Engineer: How does a nanobody grip a helical patch of alanines, which offer little to hold, amid charged side chains? The target is a SnoaL-like domain-containing protein from Ectothiorhodospiraceae.

Target sequence: MCYLLSKLPAAKRLTSRKSQPDGALMKHTEQFLREFNEAWAREDAAAILAAVTDDIRFRMANEAGVGSKEDFAKVLNDMQGSGNTFELAIDRVIVGDGQAAVNGEMRMTDTSGQKKIYAFCDIYTLRGDKISEMMAYVMEKAAS

Starting nanobody, numbered sequentially along its chain: EVQLVESGGGLVQAGGSLRLSCVASGIDISNNSMAWYRQPPGNERDWVATIYGDSTAYADSVKGRFTVSRDNAKNTLYLQMNSLEPEDTATYYCWDGYNKIWGQGTLVTVSS

The two are predicted to dock like this:
């Protein structure tokens, strides 16, 4: 009986979490998502894979998608060694409870110097300090 | 000159263990995204494990058997491989994802 009662510290832990400013948690999550998007811009599959859960569900909005880290790693293999360069411009990071959204632009320059601009909006589900779900809405912008 | 040099490969019996090392020179890998990949004979290169900061990740086929780690003082990445199986036979490559640099590989052969 005494042993089981000594195993109930959750109220103290919850109180500690409730006393922390929501702004500090949102700022940590925002920084994590900015770093994650920078990893995409530099085509860093290793950093991307470190940031997701084993059961990651990844989908481009116009495609079926994948539901495991190993299948996600295969998707990322296709982006390595392209020779393209990317410039990321994040417009907004919106952080909710266990969910987030990031939108912005990705400017691609190919090896011939030709440029394309992609507008994106990514929807994330977070579990712990990793991404468990990512849905990407990506649209090529018209030349201006 | 910037290099990643793998070592520790060889012939091992099924159920055995090996530790692979990847020594970096000309760059500091302490804060870089680092990974191990492997290429089975006649097949494409597959992702095995990643380490970035305190985060690690593993392919399903090696999870629970392989451990990636690094020693920043030695500028070295490790892959501890336990409970080896014949399907683990491959050339293992070290990858620096930040600088986009591959090592030359080290051959691991697991016999039954």
């Amino acid at each position: 009986m005494c042993y089981l009662l000594s195993k109930l510290p959750a109220a103290k832990r919850l109180t500690s979490r409730k006393s922390q400013p929501d702004g500090a948690l949102m700022k940590h999550t925002e920084q994590f998502l900015r770093e994650f998007n920078e990893a995409w811009a530099r085509e860093d599959a290793a950093a991307i894979l470190a940031a997701v859960t084993d059961d990651i569900r990844f989908r481009m909005a116009n495609e079926a998608g994948v539901g495991s880290k190993e299948d996600f790693a295969k998707v990322l293999n296709d982006m390595q060694g392209s020779g393209n360069t990317f410039e990321l411009a994040i417009d907004r990071v919106i952080v909710g409870d266990g969910q987030a959204a990031v939108n912005g632009e990705m400017r691609m320059t190919d090896t011939s110097g030709q440029k394309k601009i992609y507008a994106f909006c990514d929807i994330y589900t977070l579990r712990g300090d990793k991404i468990s779900e990512m849905m990407a809405y990506v649209m090529e912008k018209a030349a201006s | 000159e910037v290099q990643l040099v793998e070592s520790g490969g060889g012939l091992v019996q099924a159920g055995g263990s090996l530790r692979l090392s990847c020594v970096a020179s000309g760059i500091d890998i302490s804060n870089n995204s680092m990974a191990w990949y492997r290429q089975p004979p006649g097949n494409e290169r597959d992702w095995v494990a990643t380490i970035y900061g305190d985060s690690t990740a593993y392919a399903d086929s090696v999870k629970g058997r392989f451990t990636v780690s690094r020693d920043n003082a030695k500028n070295t990445l490790y892959l501890q491989m336990n409970s080896l199986e014949p399907e683990d036979t491959a050339t293992y490559y070290c990858w620096d994802g930040y600088n986009k640099i591959w090592g030359q590989g080290t051959l691991v052969t697991v016999s039954s």

Analyst: It must match both shape and charge. None of these binders has been made or tested; all structures and outcomes are predictions.

Engineer: Round one is Thr50Ile in the binder's CDR2, where threonine rests on target Ala46 and Ala50. Does it weaken the interaction?

Analyst: Yes, the predicted interaction weakens greatly. No reliable pose emerges; isoleucine may be too large for this spot.

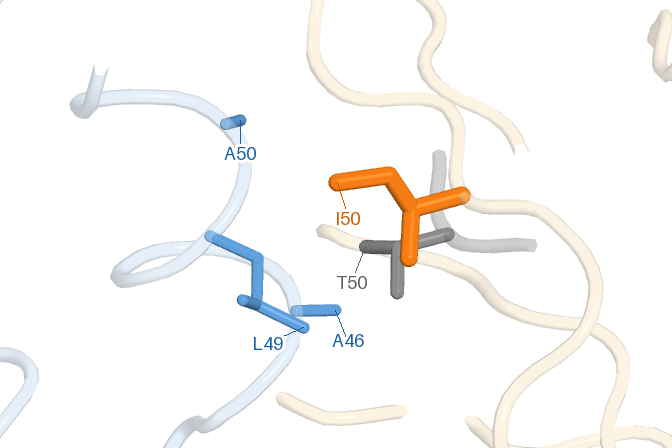
Thr50Ile beside target Ala46, Leu49 and Ala50, with the old side chain gray, the new orange and target residues blue. The close-ups each come from a single predicted structure, whose polar contacts are dashed; some don't hold up in repeat predictions, and the text doesn't count them.

Engineer: CDR2's Ala57 lies against target Lys69. Would Ala57Gln make a stronger or weaker binder?

Analyst: Much weaker, as modelled, with no dependable pose. Glutamine's extra length may crowd the contact.

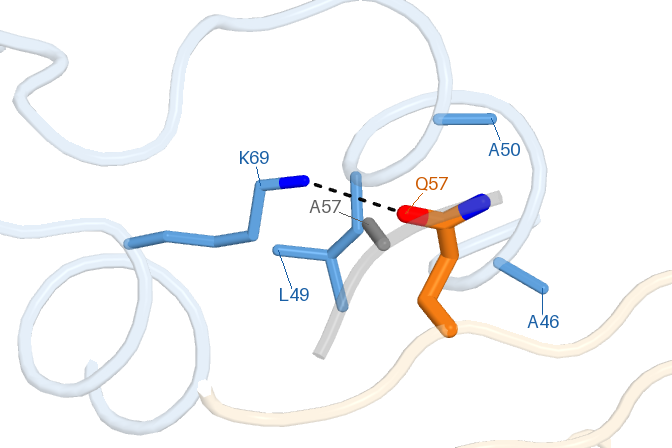
Ala57Gln with target Ala46, Leu49, Ala50 and Lys69.

Engineer: CDR3's Tyr98 leans on target Arg42. Tyr98Asp would impair recognition: true?

Analyst: True, predicted recognition suffers badly. The pose is uncertain, but nearby target Asp44 might repel the new carboxylate.

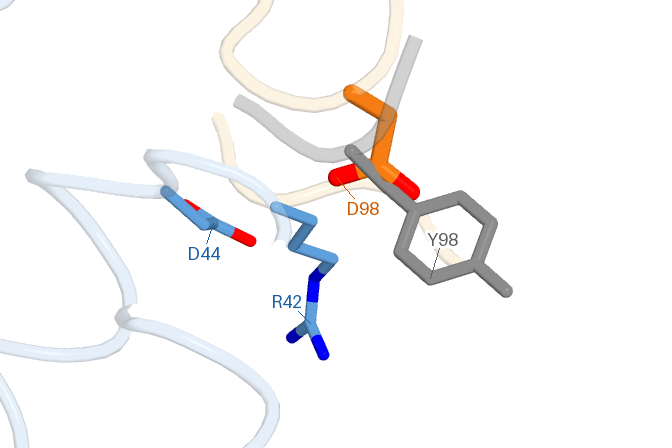
Tyr98Asp with target Arg42 and Asp44.

Engineer: Tyr98Leu comes with Ser33Ala in CDR1, whose serine hydrogen-bonds to target Asp44 and touches Ala46 and Ala47. Is affinity enhanced over the running best?

Analyst: No, predicted affinity is comparable, so the starting design stays. Binder Ala33 keeps both alanine contacts without the hydrogen bond, while Leu98 grazes target Arg42 and Asp44. Their effects could be small or could cancel.

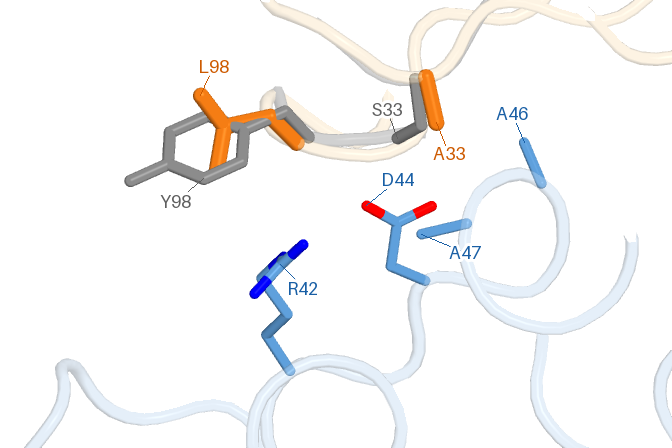
Ser33Ala and Tyr98Leu with target Arg42, Asp44, Ala46 and Ala47.

Engineer: Tell me plainly whether Tyr98Pro, replacing that same ring against target Arg42, helps or harms.

Analyst: It helps predicted binding and joins the running best. Proline only brushes target Asp44, so contacts don't explain the gain. Its restricted backbone may steady CDR3.

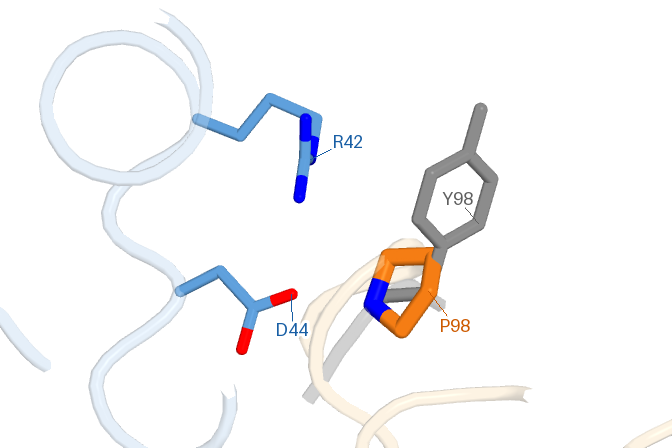
Tyr98Pro with target Arg42 and Asp44.

Engineer: Thr50Val swaps a hydroxyl for a methyl beside target Ala46 and Ala50. Does the interaction weaken?

Analyst: Yes, sharply in the prediction. Valine keeps both contacts and adds target Leu49, while binder Trp47 reaches target Glu70 and binder Lys100 reaches target Arg42. These added contacts leave the loss unexplained.

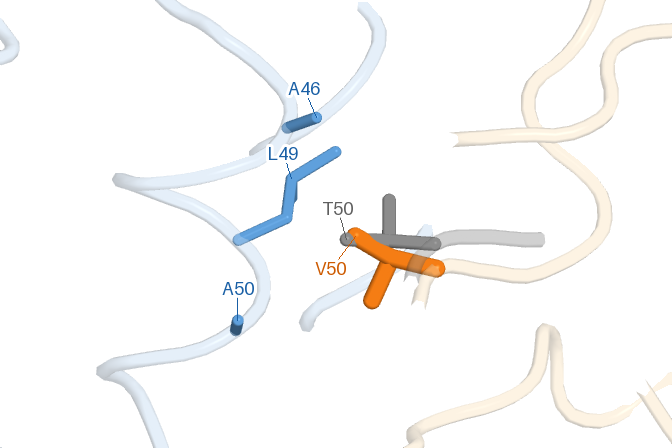
Thr50Val with target Ala46, Leu49 and Ala50.

Engineer: In CDR2, Ser55 skims target Ala50 and Lys130, and Ala59 skims target Glu70. With Ser55Trp and Ala59Lys, is the binder stronger or weaker?

Analyst: Far weaker by prediction, without a trustworthy pose. Either larger side chain might obstruct the fit.

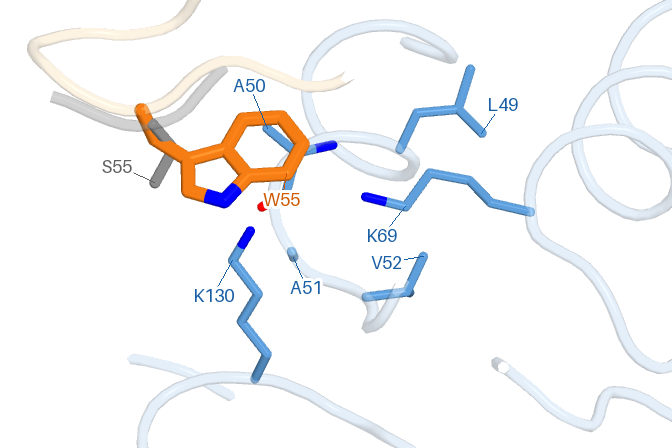
Ser55Trp, overlaid on the earlier pose, with target Leu49, Ala50, Lys69 and Lys130.

Engineer: CDR2's Tyr52 covers target Ala47 and Ala50. Tyr52Ala would impair recognition: true?

Analyst: True, predicted recognition declines. The new methyl hardly reaches either residue, suggesting that the ring provides useful nonpolar cover.

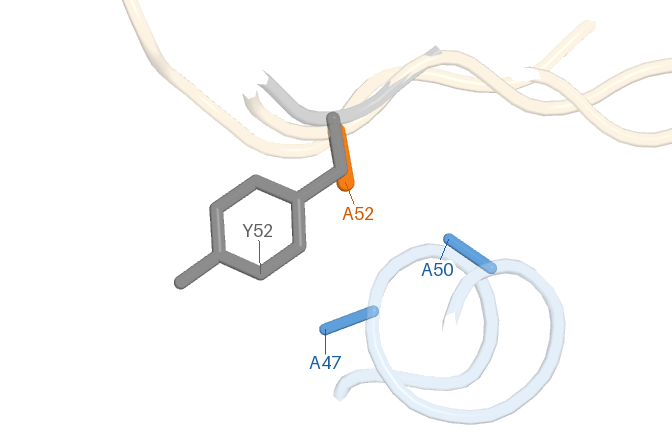
Tyr52Ala with target Ala47 and Ala50.

Engineer: CDR3's Gly97 just grazes target Asp44. Does Gly97Ser enhance affinity?

Analyst: No, computed affinity is comparable, and glycine stays. Serine hydrogen-bonds to target Asp44 and the backbone of Ala45 and Ala46, and nestles against Ala46. Binder Trp95 gains contact with target Gln80, but binder Lys100 loses its salt bridge to target Glu43, perhaps offsetting the gains.

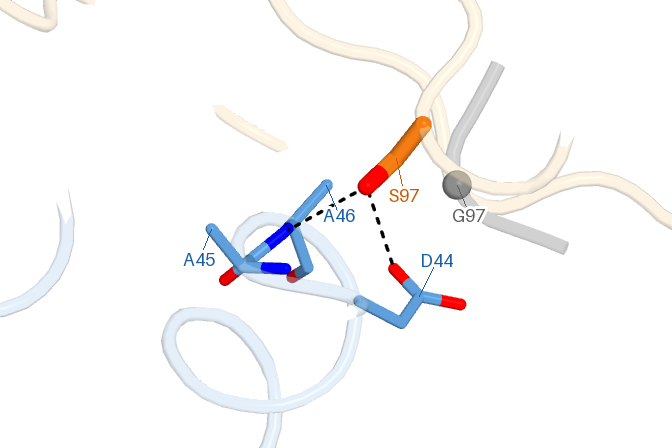
Gly97Ser with target Asp44, Ala45 and Ala46.

Engineer: Ser33Trp replaces the serine touching target Asp44, Ala46 and Ala47, and Thr56Val replaces a CDR2 threonine brushing target Lys130. Does the pair help or harm?

Analyst: It severely harms predicted binding, leaving no credible pose. Tryptophan may not fit against the helix, though valine could share the blame.

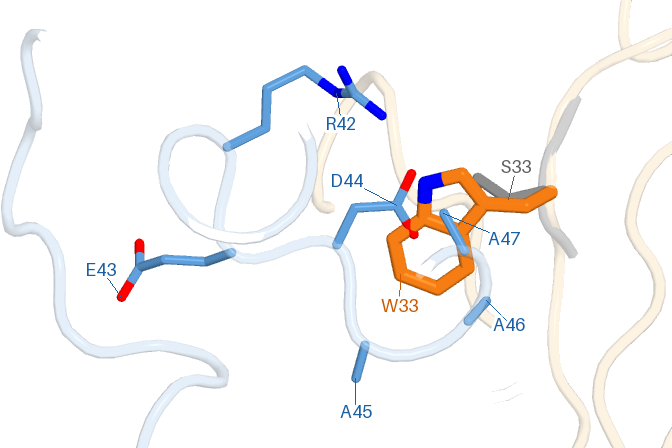
Ser33Trp, overlaid on the earlier pose, with target Arg42 through Ala47.

Engineer: This round combines Thr50Val and Ser55Thr. Binder Thr50 contacts target Ala46 and Ala50, while Ser55 skims target Ala50 and Lys130. Does the interaction weaken?

Analyst: No, the modelled interaction tightens, and both changes join Pro98 in the running best. Val50 meets target Ala46, Leu49 and Ala50, and Thr55 settles onto target Ala50. Valine alone fares badly, so Thr55's extra methyl may help seat the loop in a way that suits it.

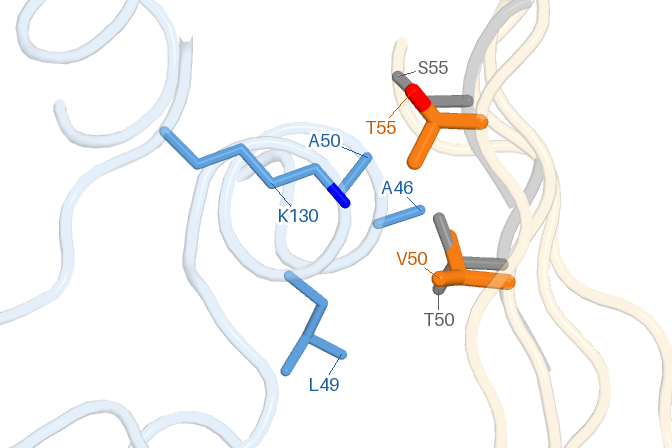
Thr50Val and Ser55Thr with target Ala46, Leu49, Ala50 and Lys130.

Engineer: CDR1's Ala35 scarcely reaches target Ala46, and Tyr52 covers target Ala47 and Ala50. Stronger or weaker with Ala35Met and Tyr52Phe?

Analyst: Much weaker, as predicted. Phe52 keeps the ring's contacts and Met35 presses on target Ala45 and Ala46. However, binder Arg45 loses its backbone hydrogen bond with target Asn77, and Val50 leaves target Leu49 and Ala50. Methionine may wedge the surfaces apart.

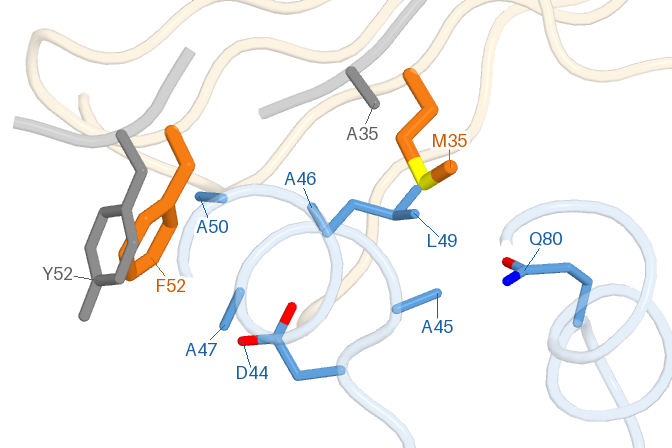
Ala35Met and Tyr52Phe with target Ala45, Ala46, Ala47 and Ala50.

Engineer: Binder Val50 touches target Ala46, Leu49 and Ala50, and Pro98 brushes target Asp44. Val50Thr with Pro98Phe would impair recognition: true?

Analyst: True, predicted recognition falls. Thr50 keeps the alanines but misses target Leu49, while Phe98 leans on target Arg42. Lost packing, a looser CDR3 or both could be responsible.

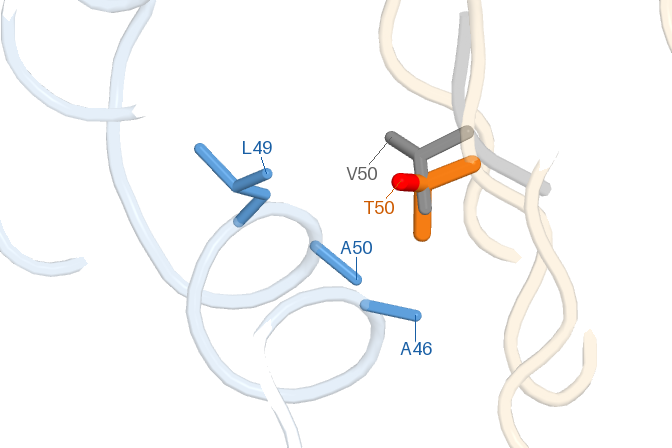
Val50Thr with target Ala46, Leu49 and Ala50.

Engineer: Does Ala35Met alone, at that glancing contact with target Ala46, enhance affinity?

Analyst: No, predicted affinity is greatly diminished. Methionine again meets target Ala45 and Ala46, and binder Lys100 gains a hydrogen bond to target Arg42's backbone. But binder Ser33, Arg45 and Val50 lose their hold on target Ala47, Asn77 and Leu49 respectively, which supports the wedge explanation.

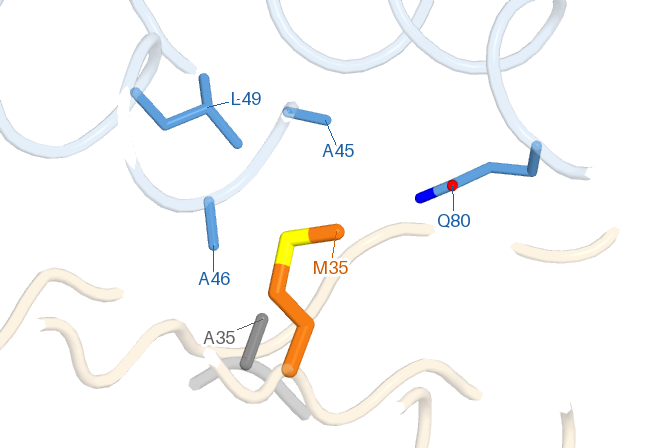
Ala35Met with target Ala45, Ala46, Leu49 and Gln80.

Engineer: Val50Ala shortens the side chain lying on target Ala46, Leu49 and Ala50. Plainly, does it help or harm?

Analyst: It harms predicted binding greatly, and the pose becomes unreliable. Alanine probably underfills a space that isoleucine may overfill.

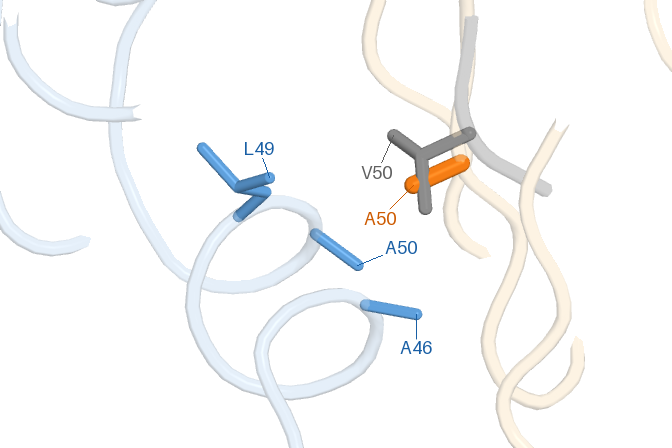
Val50Ala with target Ala46, Leu49 and Ala50.

Engineer: Binder Thr56 now has no persistent contact with the target. Does Thr56Arg weaken the interaction?

Analyst: No, the predicted interaction tightens, and Arg56 is carried forward. It finds no lasting partner either, but neighbouring Thr55 gains a hydrogen bond to target Lys130. The benefit may be indirect, through loop shape or overall charge.

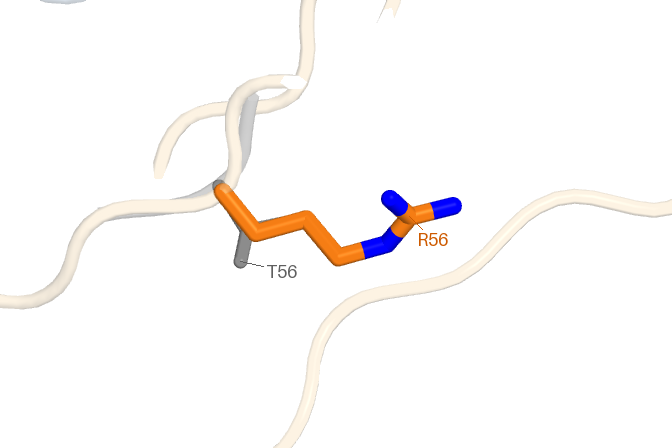
Thr56Arg, with no target residue near enough to draw.

Engineer: Binder Thr55 has that bond to target Lys130 and rests on Ala50. Would Thr55Arg be stronger or weaker?

Analyst: Far weaker, as computed. Arginine touches target Phe32 and Ala50 and hydrogen-bonds to Asp129's backbone. Meanwhile binder Arg45, Tyr52 and Ala59 lose their links to target Asn77, Ala50 and Glu70 respectively. Accommodating the long side chain probably shifts the binder.

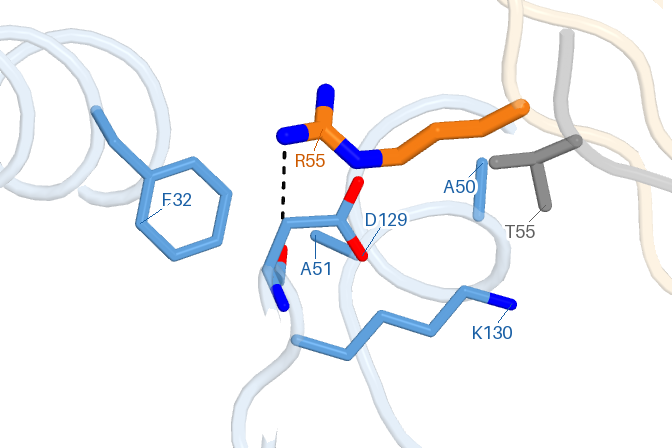
Thr55Arg with target Phe32, Ala50, Asp129 and Lys130.

Engineer: CDR2's Tyr52 covers target Ala47 and Ala50, while Gly53 has no regular partner. Tyr52Phe with Gly53Arg would impair recognition: true?

Analyst: Not true; predicted recognition stays steady, and the running best stands. Phe52 keeps both contacts and Arg53 forms a salt bridge with target Glu35. Competition from water may limit that bridge's value.

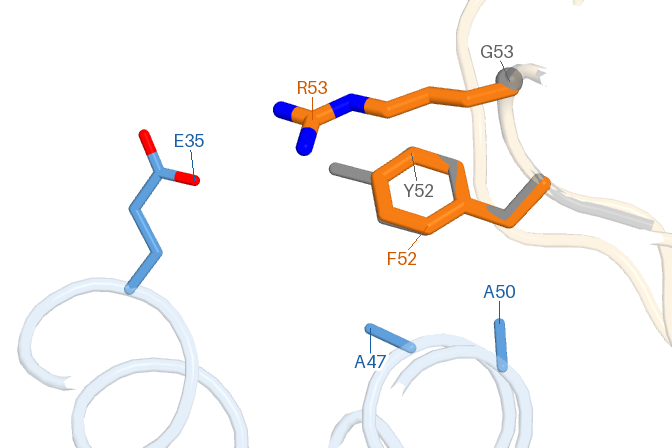
Tyr52Phe and Gly53Arg with target Glu35, Ala47 and Ala50.

Engineer: Which design is best overall?

Analyst: The one carrying Thr50Val, Ser55Thr, Thr56Arg and Tyr98Pro. Its predicted binding is far better than the start's, and its interface is confidently modelled.

Final sequence: EVQLVESGGGLVQAGGSLRLSCVASGIDISNNSMAWYRQPPGNERDWVAVIYGDTRAYADSVKGRFTVSRDNAKNTLYLQMNSLEPEDTATYYCWDGPNKIWGQGTLVTVSS

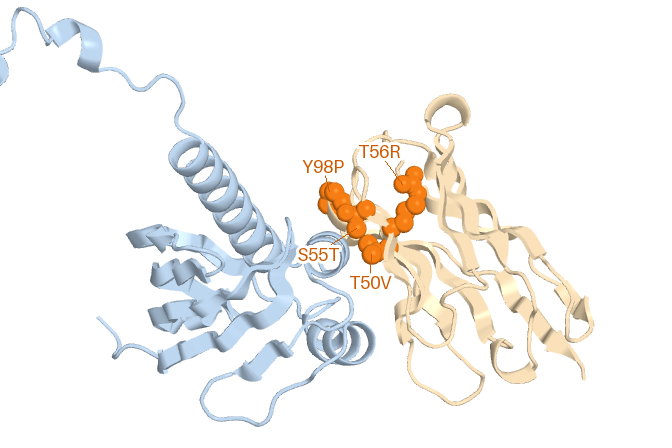
The final complex, with the target pale blue, the binder pale orange and changed side chains as orange spheres.

Engineer: What does this target want from a binder?

Analyst: The predictions favor close-fitting cover over target Ala46, Ala47, Leu49 and Ala50: a small residue at binder position 33, an aromatic ring at 52, and Val50 together with Thr55. They also favor Pro98 and Arg56, apparently for indirect reasons.

Around that centre, binder Trp47 lies on target Leu49, Lys69, Glu70 and Ala73, and binder Tyr37, Trp95 and Trp102 surround target Gln80. Binder Lys63 and Lys100 form salt bridges with target Asp54 and Glu43, and Arg45 makes its backbone hydrogen bond with target Asn77. No round varies these positions.

The predictions disfavor methionine at binder position 35, isoleucine or alanine at 50, alanine at 52, arginine at 55, glutamine at 57 and aspartate at 98. Preserving the existing fit appears to matter more than adding contacts.